Nanobody substitutions on a bacterial sulfurtransferase

A single glutamate stands out on this face of the target, a sulfurtransferase from a Porticoccaceae bacterium. It is an acidic residue on a helix, with aromatic and greasy neighbors, so it invites a positively charged partner while its surroundings invite packing. The binder is a nanobody, which meets the target through three loops, CDR1, CDR2 and CDR3. Numbering is sequential along each chain.

Target sequence: MVNSNKNLKKLDSWNSHVAEAFADELQIAFQEEHLEIVKLARSFFDEYGFSPSLRPLCKYIALNLETKKANGLYLNKLFPGSPAKNIAYIAGIPKPKNCL

Starting nanobody: QVQLQESGGGLVQAGGSLRLSCAASGSFRFILSSGWYRQAPGKQRELVAHSDSVFGTKYADSVKGRFTISRDNAKNTVYLQMNSLKPEDTAVYYCNARVLGSISSRGDYWGQGTQVTVSS

Computed backbone of the complex, before any changes:
């Protein structure tokens, strides 16, 4: 699938306070560890034009942060349930697509 | 600022090999993706090979099996190994790299190109 992505739905008026408010809606106690992950999800969106699913996000985390944070177990601890979906919500970017 | 410098081009006989290098210098944290493009006279620039740190490597059908893109992260250098060269591979080859800076900044950079000429 070619992502020409003229449908970018990233929330432009976003900051850590907005992110904390979104995390509160998900009953997540927002901390620095959450903020660094959602910032990376936004950075991923800026680079690729779409929101990351879990595996691409983990690879991106390994490049930008620490490899010990680049796994589903860590991300599910911080963003329980549907980590990639919850991260996208808090980051103010579209839900990840189920693309082939 | 990031600069890309291609080298390794030249004149080679059909069936021969060349290795192109693209050295990235300047202020950046890492190369997120990189690629080689080529442009023959009178034609549009076309993708030859692309390597993305998240999504992997892609080749043009016309070079698949003959060309290999690789990277040396310690030297911030991207390579294109070109084997079994054909006259149709004659073009100016351009290096492209997308880098991330010291903070989540981004940049898309191009080299000035290196001529590859394959004689029959």
């Amino acid at each position: 699938m070619v992502n020409s992505n003229k449908n970018l739905k990233k929330l432009d008026s976003w900051n850590s306070h907005v992110a904390e408010a979104f995390a509160d809606e998900l009953q997540i106690a927002f901390q620095e560890e959450h903020l660094e992950i959602v910032k990376l999800a936004r950075s991923f969106f800026d680079e690729y034009g779409f929101s990351p699913s879990l595996r691409p996000l983990c690879k991106y985390i390994a490049l930008n942060l620490e490899t010990k944070k680049a796994n589903g177990l860590y991300l599910n601890k911080l963003f329980p349930g549907s980590p990639a979906k919850n991260i996208a919500y808090i980051a103010g970017i579209p839900k990840p697509k189920n693309c082939l | 600022q990031v600069q890309l410098q291609e080298s390794g081009g030249g004149l080679v006989q059909a069936g021969g090999s060349l290795r192109l290098s693209c050295a990235a210098s300047g202020s950046f944290r890492f190369i997120l993706s990189s690629g080689w493009y080529r442009q023959a006279p009178g034609k549009q620039r076309e993708l030859v090979a692309h390597s993305d740190s998240v999504f992997g490597t892609k080749y043009a059908d016309s070079v698949k099996g003959r060309f290999t893109i690789s990277r040396d992260n310690a030297k911030n250098t991207v390579y294109l190994q070109m084997n079994s060269l054909k006259p149709e591979d004659t073009a100016v080859y351009y290096c492209n790299a997308r880098v991330l800076g010291s903070i989540s900044s981004r940049g898309d950079y191009w080299g000035q190109g290196t001529q590859v000429t394959v004689s029959s």

The glutamate is the target's Glu47. In the starting design, the binder's Arg98 and Arg106 (CDR3) lie against it, Arg98 forming a salt bridge. The binder's Phe55 (CDR2) sits among the target's Phe44, Tyr48, Phe50 and Pro56, and its Phe30 (CDR1) rests on the target's Leu63 and Asn64. Every structure here, and every verdict on whether binding rises, falls or holds, comes from computation and not from the bench. Each trial changes the running best; substitutions that are predicted to improve it are kept, and all others are dropped.

1. In a hypothetical where the starting design, the first running best, acquires leucine in place of Phe55, which direction would binding move? This CDR2 residue packs against the target's Phe44, Tyr48, Phe50 and Pro56. Prediction: Downward, most likely, and by a wide margin, so Phe55 stays. The model no longer places the complex with confidence, so Leu55's contacts cannot be read. A likely reason is that leucine is greasy but lacks the flat aromatic ring that suits this largely aromatic pocket.

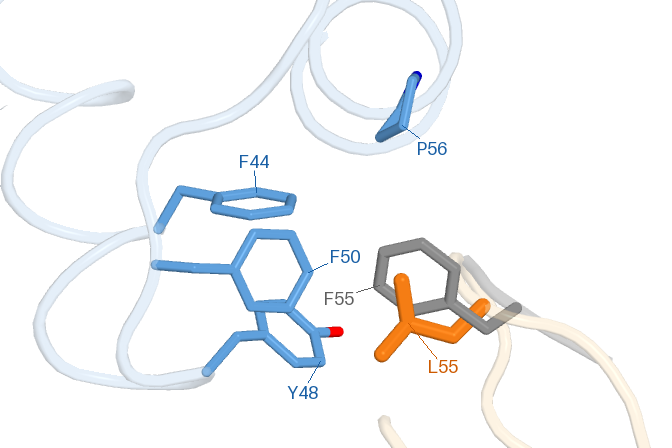
Leucine in place of the binder's Phe55, with the old side chain gray, the new one orange and the target's Phe44, Tyr48, Phe50 and Pro56 blue. Here and below, any dashes link polar atoms that lie close in one sampled model; the discussion ignores those that don't recur across predictions.

2. With alanine in place of Ser34 (CDR1), glutamine in place of Ser53 (CDR2), and threonine and glutamate in place of Ser104 and Ser105 (CDR3), is binding to the target tightened or loosened? Only Ser53 touches the target, packing on Leu63. Prediction: Tightened, by the look of it, and all four substitutions join the running best. Gln53 still packs on the target's Leu63, and the other three still make no steady contact. The contacts do not explain the gain, and nothing here separates the four.

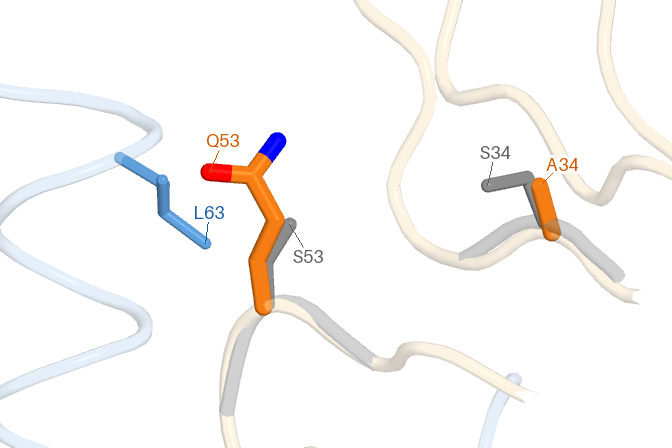
Glutamine in place of the binder's Ser53 and alanine in place of Ser34, near the target's Leu63.

3. Would a variant with glutamine in place of Arg29, isoleucine in place of Leu32, glutamate in place of Asp52 and isoleucine in place of Val54 outcompete the running best for the target? In CDR1, Arg29 hydrogen-bonds to the target's Asn64, including its backbone, and Leu32 packs on Glu47, Tyr48 and Tyr60. In CDR2, Asp52 hydrogen-bonds to Tyr48, while Val54 packs on Tyr48, Pro56 and Lys59 and bonds to Lys59 through its own backbone. Prediction: No, plausibly it would lose heavily, and the running best stands. No trustworthy placement emerges to show new contacts. Losing arginine's charge and altering the size or shape of three other contact residues may together upset the fit, but the blame cannot be divided.

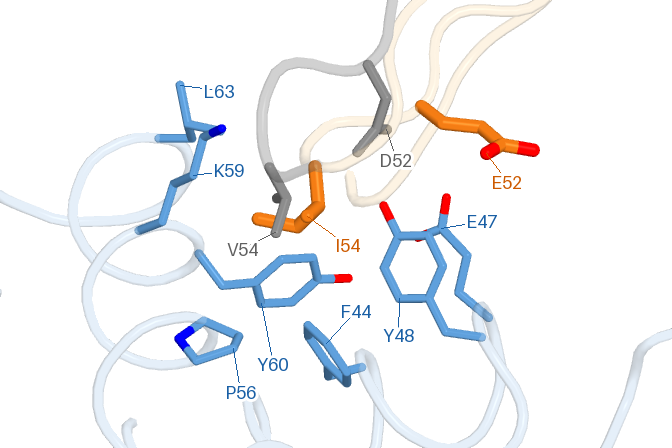
Isoleucine in place of the binder's Val54 and glutamate in place of Asp52, with target residues including Tyr48, Pro56 and Lys59.

4. In a hypothetical where the running best acquires aspartate in place of Lys58 (CDR2) and phenylalanine in place of Leu100 (CDR3), which direction would binding move? Lys58 has no steady contact with the target; Leu100 packs on its Glu47 and Tyr60. Prediction: Downward, most likely, and steeply, so both original residues return. The modelled pose is too uncertain to yield contacts. One substitution reverses a charge and the other adds a ring, but the result does not say which matters, or whether the pairing does.

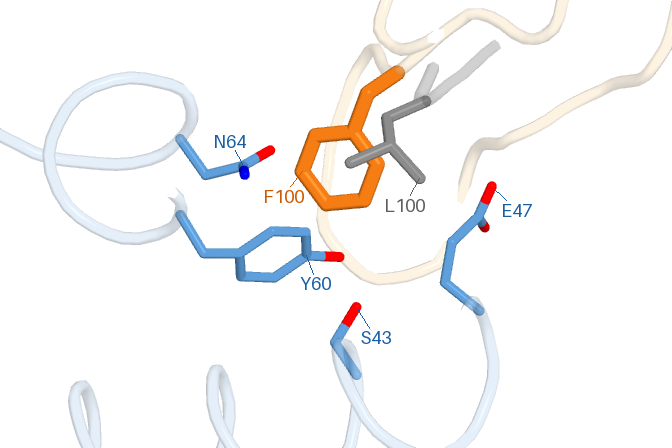
Phenylalanine in place of the binder's Leu100, near the target's Ser43, Glu47, Tyr60 and Asn64.

5. With tyrosine in place of Arg29, and tryptophan in place of Phe30, Gln53 and Leu100 alike, is binding to the target tightened or loosened? Arg29 hydrogen-bonds to the target's Asn64, Phe30 packs on Leu63 and Asn64, Gln53 packs on Leu63, and Leu100 packs on Glu47 and Tyr60. Prediction: Loosened, by the look of it, and severely; the running best is unchanged. The new side chains have no reliably modelled position. Three tryptophans bring a lot of bulk to a surface already in close contact, which is a plausible reason, though the four changes cannot be told apart.

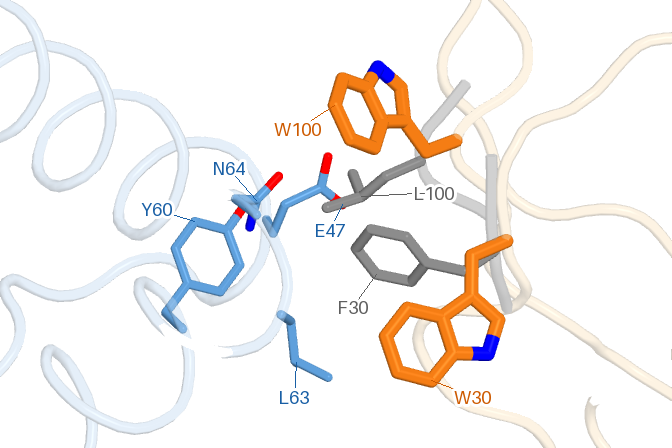
Tryptophan in place of the binder's Phe30 and Leu100, laid onto the earlier design's pose, near the target's Glu47, Tyr60, Leu63 and Asn64.

6. Would a variant with tyrosine in place of Leu32 (CDR1) and glutamine in place of Arg106 (CDR3) outcompete the running best for the target? Leu32 packs on the target's Glu47, Tyr48 and Tyr60, and Arg106 forms a salt bridge with Glu47. Prediction: No, plausibly it would lose by a large margin, and neither substitution is kept. The complex cannot be placed with confidence. Glutamine is uncharged and cannot keep the salt bridge, which probably hurts, but the larger, more polar tyrosine may contribute as well.

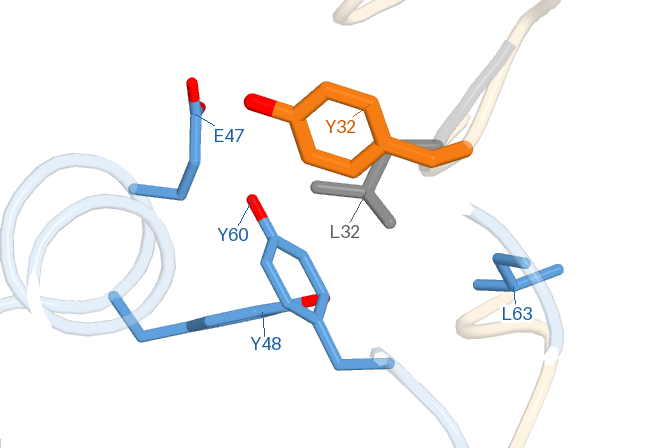
Tyrosine in place of the binder's Leu32, laid onto the earlier design's pose, near the target's Glu47, Tyr48, Tyr60 and Leu63.

7. In a hypothetical where the running best acquires tyrosine in place of Gly107, which direction would binding move? This glycine, late in CDR3, has no steady contact with the target. Prediction: Downward, most likely, and far, so the glycine remains. Tyr107 does not reach the target either, yet the binder's Leu100 loses its packing on the target's Glu47. The harm therefore seems indirect: a large side chain where there was almost none may disturb the loop.

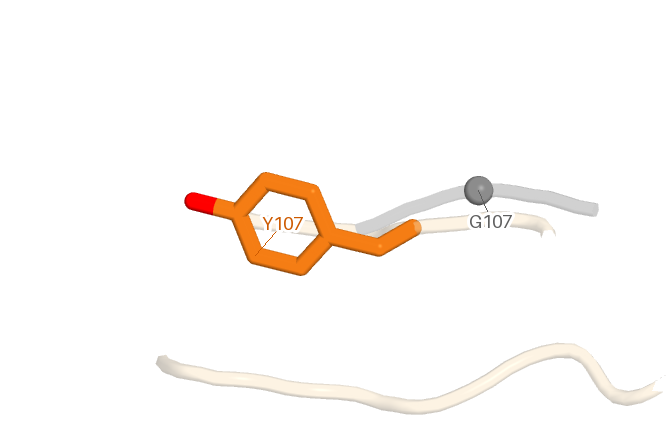
Tyrosine in place of the binder's Gly107, with no target residue close enough to be drawn.

8. With isoleucine in place of Phe30, leucine in place of both Asp52 and Val54, and lysine in place of Arg98, is binding to the target tightened or loosened? Phe30 packs on the target's Leu63 and Asn64; Asp52 hydrogen-bonds to Tyr48; Val54 packs on Tyr48, Pro56 and Lys59; Arg98 packs on Glu47 and forms a salt bridge with it. Prediction: Loosened, by the look of it, and badly, leaving the running best in place. New contacts cannot be assigned. Leucine at 52 cannot replace aspartate's hydrogen bond, a likely part of the loss, but three other contacts change at once.

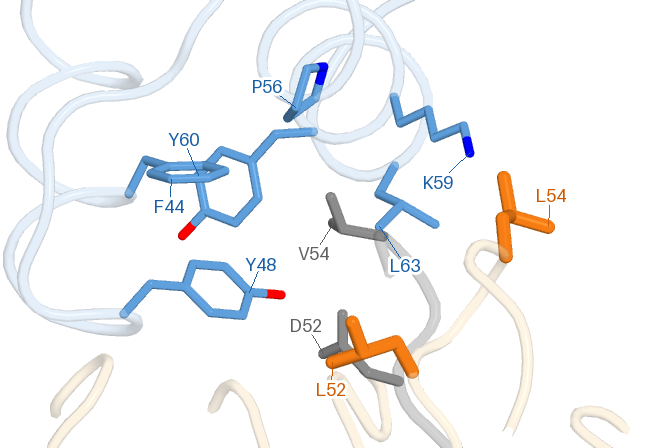
Leucine in place of the binder's Val54 and Asp52, laid onto the earlier design's pose, with target residues including Tyr48, Pro56 and Lys59.

9. Would a variant with serine in place of Arg29 and phenylalanine in place of Leu100 outcompete the running best for the target? Arg29 hydrogen-bonds to the target's Asn64, and Leu100 packs on Glu47 and Tyr60. Prediction: No, plausibly it would fall far behind, and both substitutions are dropped. The model commits to no clear arrangement. Serine is much shorter than arginine and probably cannot reach as far, though the change at 100 is not cleared of blame.

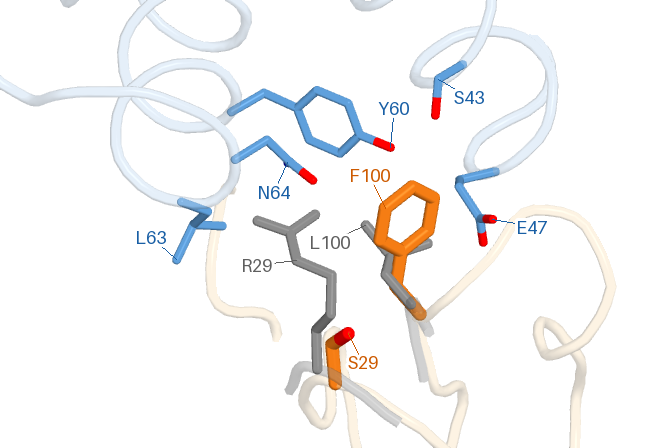
Phenylalanine in place of the binder's Leu100 and serine in place of Arg29, with target residues including Glu47, Tyr60 and Asn64.

10. In a hypothetical where the running best acquires tryptophan in place of Arg29, which direction would binding move? Here the arginine, with its hydrogen bonds to the target's Asn64, is tested alone. Prediction: Downward, most likely, and strongly; Arg29 is retained. Trp29 only grazes Asn64. Elsewhere, the binder's Arg106 gains a hydrogen bond to the target's Ser43, but Leu100 loses its packing on Glu47 and Tyr60. Tryptophan's bulky, mostly nonpolar ring seems a poor replacement for arginine's polar contacts.

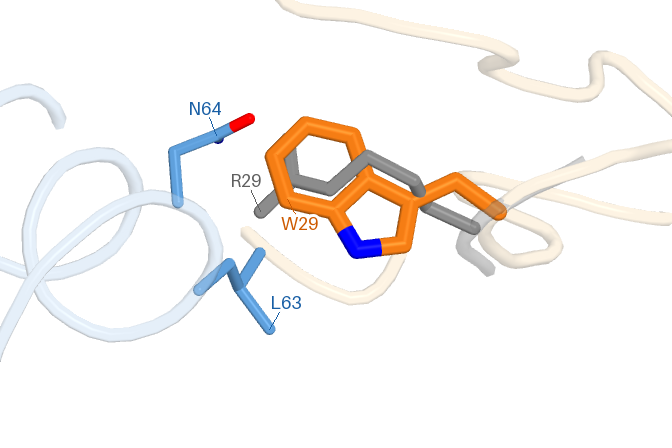
Tryptophan in place of the binder's Arg29, near the target's Leu63 and Asn64.

11. With aspartate in place of Leu32, isoleucine in place of Gln53, lysine in place of Arg98 and leucine in place of Arg106, is binding to the target tightened or loosened? Leu32 packs on the target's Glu47, Tyr48 and Tyr60, Gln53 packs on Leu63, and both arginines form salt bridges with Glu47. Prediction: Loosened, by the look of it, and drastically, so nothing is carried forward. No dependable contacts can be read. Aspartate brings a negative charge toward the negative Glu47, while leucine at 106 removes a positive one; both should be unfavorable, though their shares are unknown.

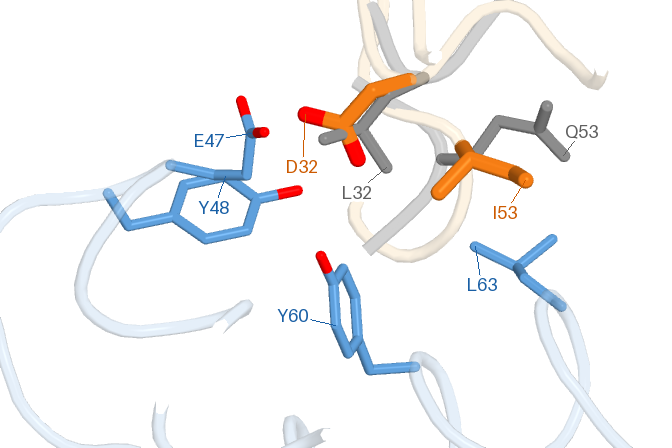
Aspartate in place of the binder's Leu32 and isoleucine in place of Gln53, laid onto the earlier design's pose, near the target's Glu47, Tyr48, Tyr60 and Leu63.

12. Would a variant with methionine in place of both Leu32 and Val54 outcompete the running best for the target? Leu32 packs on the target's Glu47, Tyr48 and Tyr60; Val54 packs on Tyr48, Pro56 and Lys59, with a backbone hydrogen bond to Lys59. Prediction: No, plausibly it would lose, and by a lot, so the running best holds. Met54 keeps its earlier contacts and adds Phe44, Tyr60 and Leu63, but Met32 now packs on Tyr60 and Leu63 only. One of Arg29's hydrogen bonds to Asn64 disappears, as does packing by Phe55 on Pro56 and by Leu100 on Glu47. More contact at one position apparently does not repay losses around it.

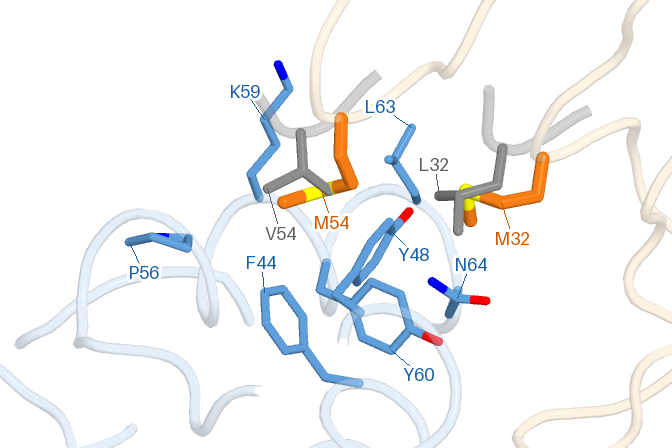
Methionine in place of the binder's Val54 and Leu32, with target residues including Tyr48, Pro56, Lys59, Tyr60 and Leu63.

13. In a hypothetical where the running best acquires alanine in place of Val54 and lysine in place of Arg98, which direction would binding move? Val54 packs on the target's Tyr48, Pro56 and Lys59, and Arg98 packs on Glu47 while forming a salt bridge with it. Prediction: Downward, most likely, by a large step, and both substitutions are discarded. The interface cannot be modelled with confidence. Alanine offers less surface for packing, and lysine, though still positive, lacks arginine's broad, flat end; either could matter.

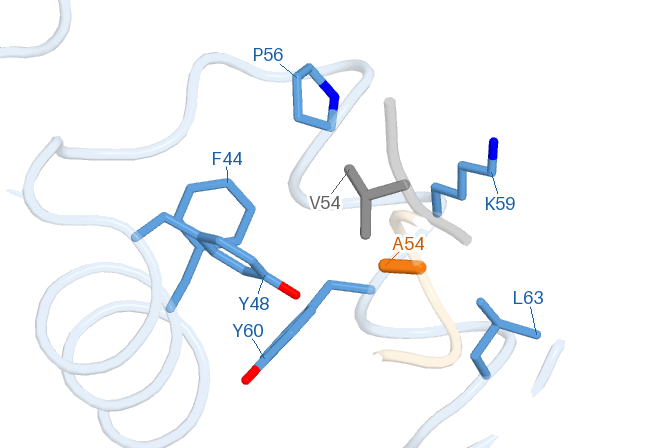
Alanine in place of the binder's Val54, with target residues including Tyr48, Pro56 and Lys59.

14. With methionine in place of Phe30, tyrosine in place of Leu32, glycine in place of Gln53 and leucine in place of Arg98, is binding to the target tightened or loosened? Phe30 packs on the target's Leu63 and Asn64, Leu32 on Glu47, Tyr48 and Tyr60, and Gln53 on Leu63; Arg98 has its salt bridge with Glu47. Prediction: Loosened, by the look of it, and greatly; the running best stays as it is. No contacts can be trusted in the result. Leucine cannot form arginine's salt bridge, and glycine has no side chain to pack, but the four effects are entangled.

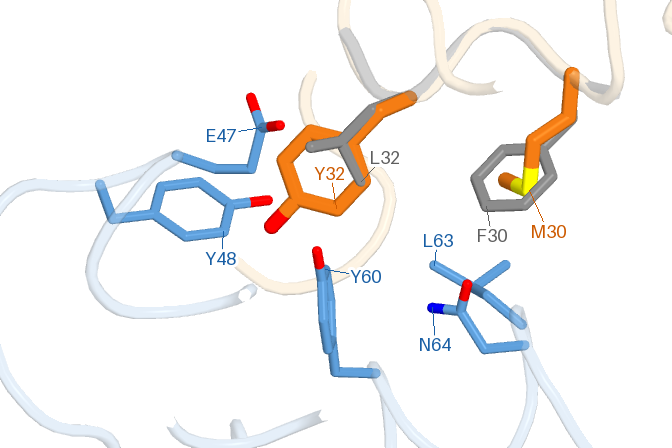
Tyrosine in place of the binder's Leu32 and methionine in place of Phe30, laid onto the earlier design's pose, with target residues including Glu47, Tyr48, Tyr60 and Leu63.

15. Would a variant with phenylalanine in place of both Leu100 and Gly101 outcompete the running best for the target? In CDR3, Leu100 packs on the target's Glu47 and Tyr60, while Gly101 has no steady contact. Prediction: Yes, plausibly it would, and both substitutions enter the running best. Phe100 keeps the packing on Glu47 and Tyr60, and Phe101 stays clear of the target. Meanwhile, Arg29 keeps its hydrogen bond to the backbone of Asn64 but loses the other, and Leu32 no longer packs on Tyr48 or Tyr60. The listed contacts do not account for the improvement, which belongs to the pair.

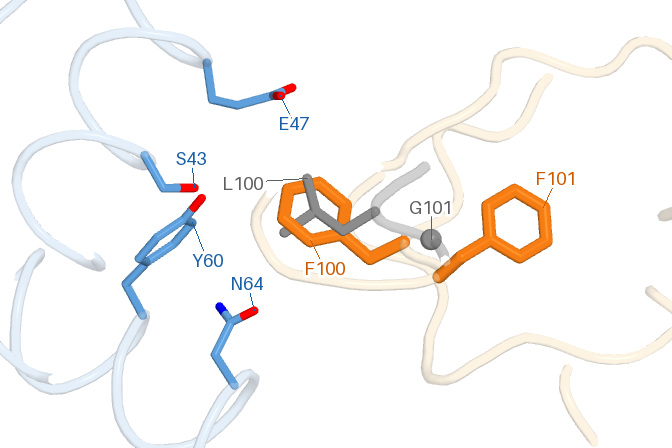
Phenylalanine in place of the binder's Leu100 and Gly101, near the target's Ser43, Glu47, Tyr60 and Asn64.

16. In a hypothetical where the running best acquires aspartate in place of Lys58, which direction would binding move? The CDR2 lysine makes no steady contact with the target. Prediction: Upward, most likely, and Asp58 is kept. It makes no steady contact either, so the interface does not explain the gain. Being a lone substitution, it earns the credit on this background, where Phe100 and Phe101 are already present.

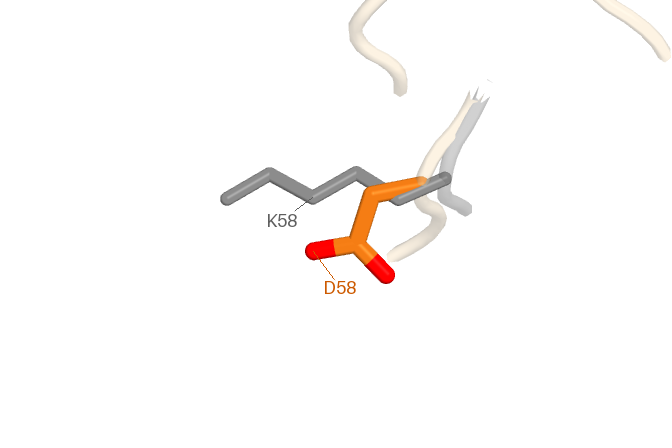
Aspartate in place of the binder's Lys58, with no target residue close enough to be drawn.

17. With leucine in place of Arg29, is binding to the target tightened or loosened? Arg29 now packs on the target's Asn64 and hydrogen-bonds to its backbone. Prediction: Loosened, by the look of it, so Arg29 is restored. Leu29 makes no steady contact. A nonpolar side chain cannot supply the lost hydrogen bond, which is the likely reason.

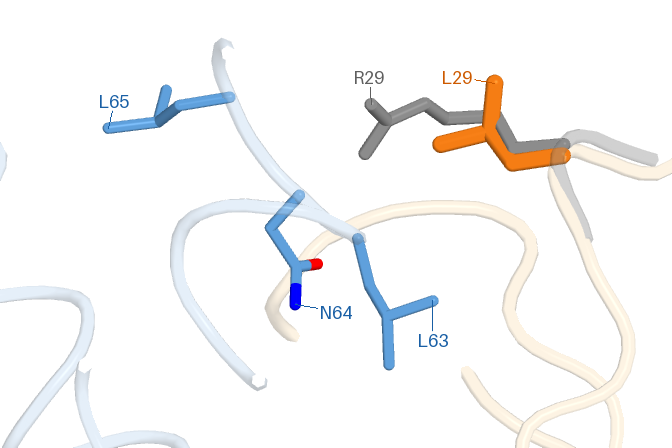
Leucine in place of the binder's Arg29, near the target's Leu63, Asn64 and Leu65.

18. Would a variant with lysine in place of Arg29, asparagine in place of Phe30, phenylalanine in place of Leu32 and histidine in place of Arg98 outcompete the running best for the target? Arg29 holds the target's Asn64, Phe30 packs on Leu63 and Asn64, Leu32 packs on Glu47, and Arg98 packs on Glu47 and forms a salt bridge with it. Prediction: No, plausibly it would lose, and the running best is left alone. Phe32 gains packing on Tyr48, Tyr60 and Leu63, and His98 keeps a hydrogen bond and packing on Glu47. The binder's Ile103 also gains Lys39 and Ser43, and Arg106 gains a salt bridge with Asp46. Against that, Lys29 has only a marginal touch on Asn64 and Asn30 has no steady contact. Swapping an aromatic residue for a small polar one at 30 may cost packing, but the four changes cannot be separated.

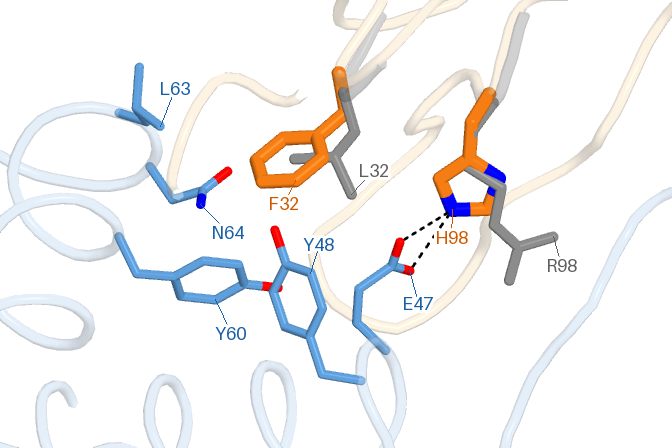
Phenylalanine in place of the binder's Leu32 and histidine in place of Arg98, with the old binder laid onto the new pose, near the target's Glu47, Tyr48, Tyr60, Leu63 and Asn64.

The overall best is the design left by trial 16, predicted to bind far better than the starting design. It carries Ala34, Gln53, Asp58, Phe100, Phe101, Thr104 and Glu105.

Final nanobody: QVQLQESGGGLVQAGGSLRLSCAASGSFRFILSAGWYRQAPGKQRELVAHSDQVFGTDYADSVKGRFTISRDNAKNTVYLQMNSLKPEDTAVYYCNARVFFSITERGDYWGQGTQVTVSS

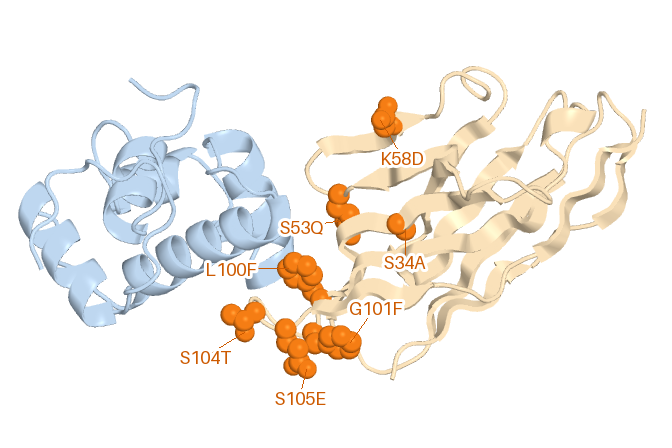
The whole final complex, with the target pale blue, the binder pale orange and the side chains that differ from the start shown as orange spheres.

What this target wants from a binder, as far as the predictions go, is positive charge at Glu47 and well-fitted packing around it. In the final model, the binder's Arg98 and Arg106 both form salt bridges with Glu47. Every replacement tried at either position loses, including lysine and histidine at 98, but always alongside other changes, so keeping both arginines is favored without being proven essential.

The evidence is firmer at two positions. Phe55 calls for an aromatic side chain among Phe44, Tyr48, Phe50 and Pro56, since leucine alone is predicted to be much worse. Arg29 calls for a side chain that can hydrogen-bond to Asn64, since tryptophan and leucine each lose when tried alone.

The predictions also favor keeping Phe30 for Leu63 and Asn64, Leu32 beside Glu47, Asp52 for its hydrogen bond to Tyr48, and Val54 against Tyr48, Pro56 and Lys59. Their replacements lose only in combinations, so each lesson is tentative. Gln53 suits Leu63 within a successful set, while tryptophan, isoleucine and glycine there appear only in losing ones.

Position 100 shows why background matters. Phenylalanine loses there twice with other partners, then succeeds together with Phe101. Aspartate at 58 is in one of those losing pairs, yet helps when added alone later. Residues that never touch the target matter too: Asp58 is favored, whereas a bulky tyrosine at Gly107 is best avoided. The safest course the predictions suggest is to preserve the charged and aromatic contacts, avoid crowding the loops, and test changes singly wherever the cause needs to be known.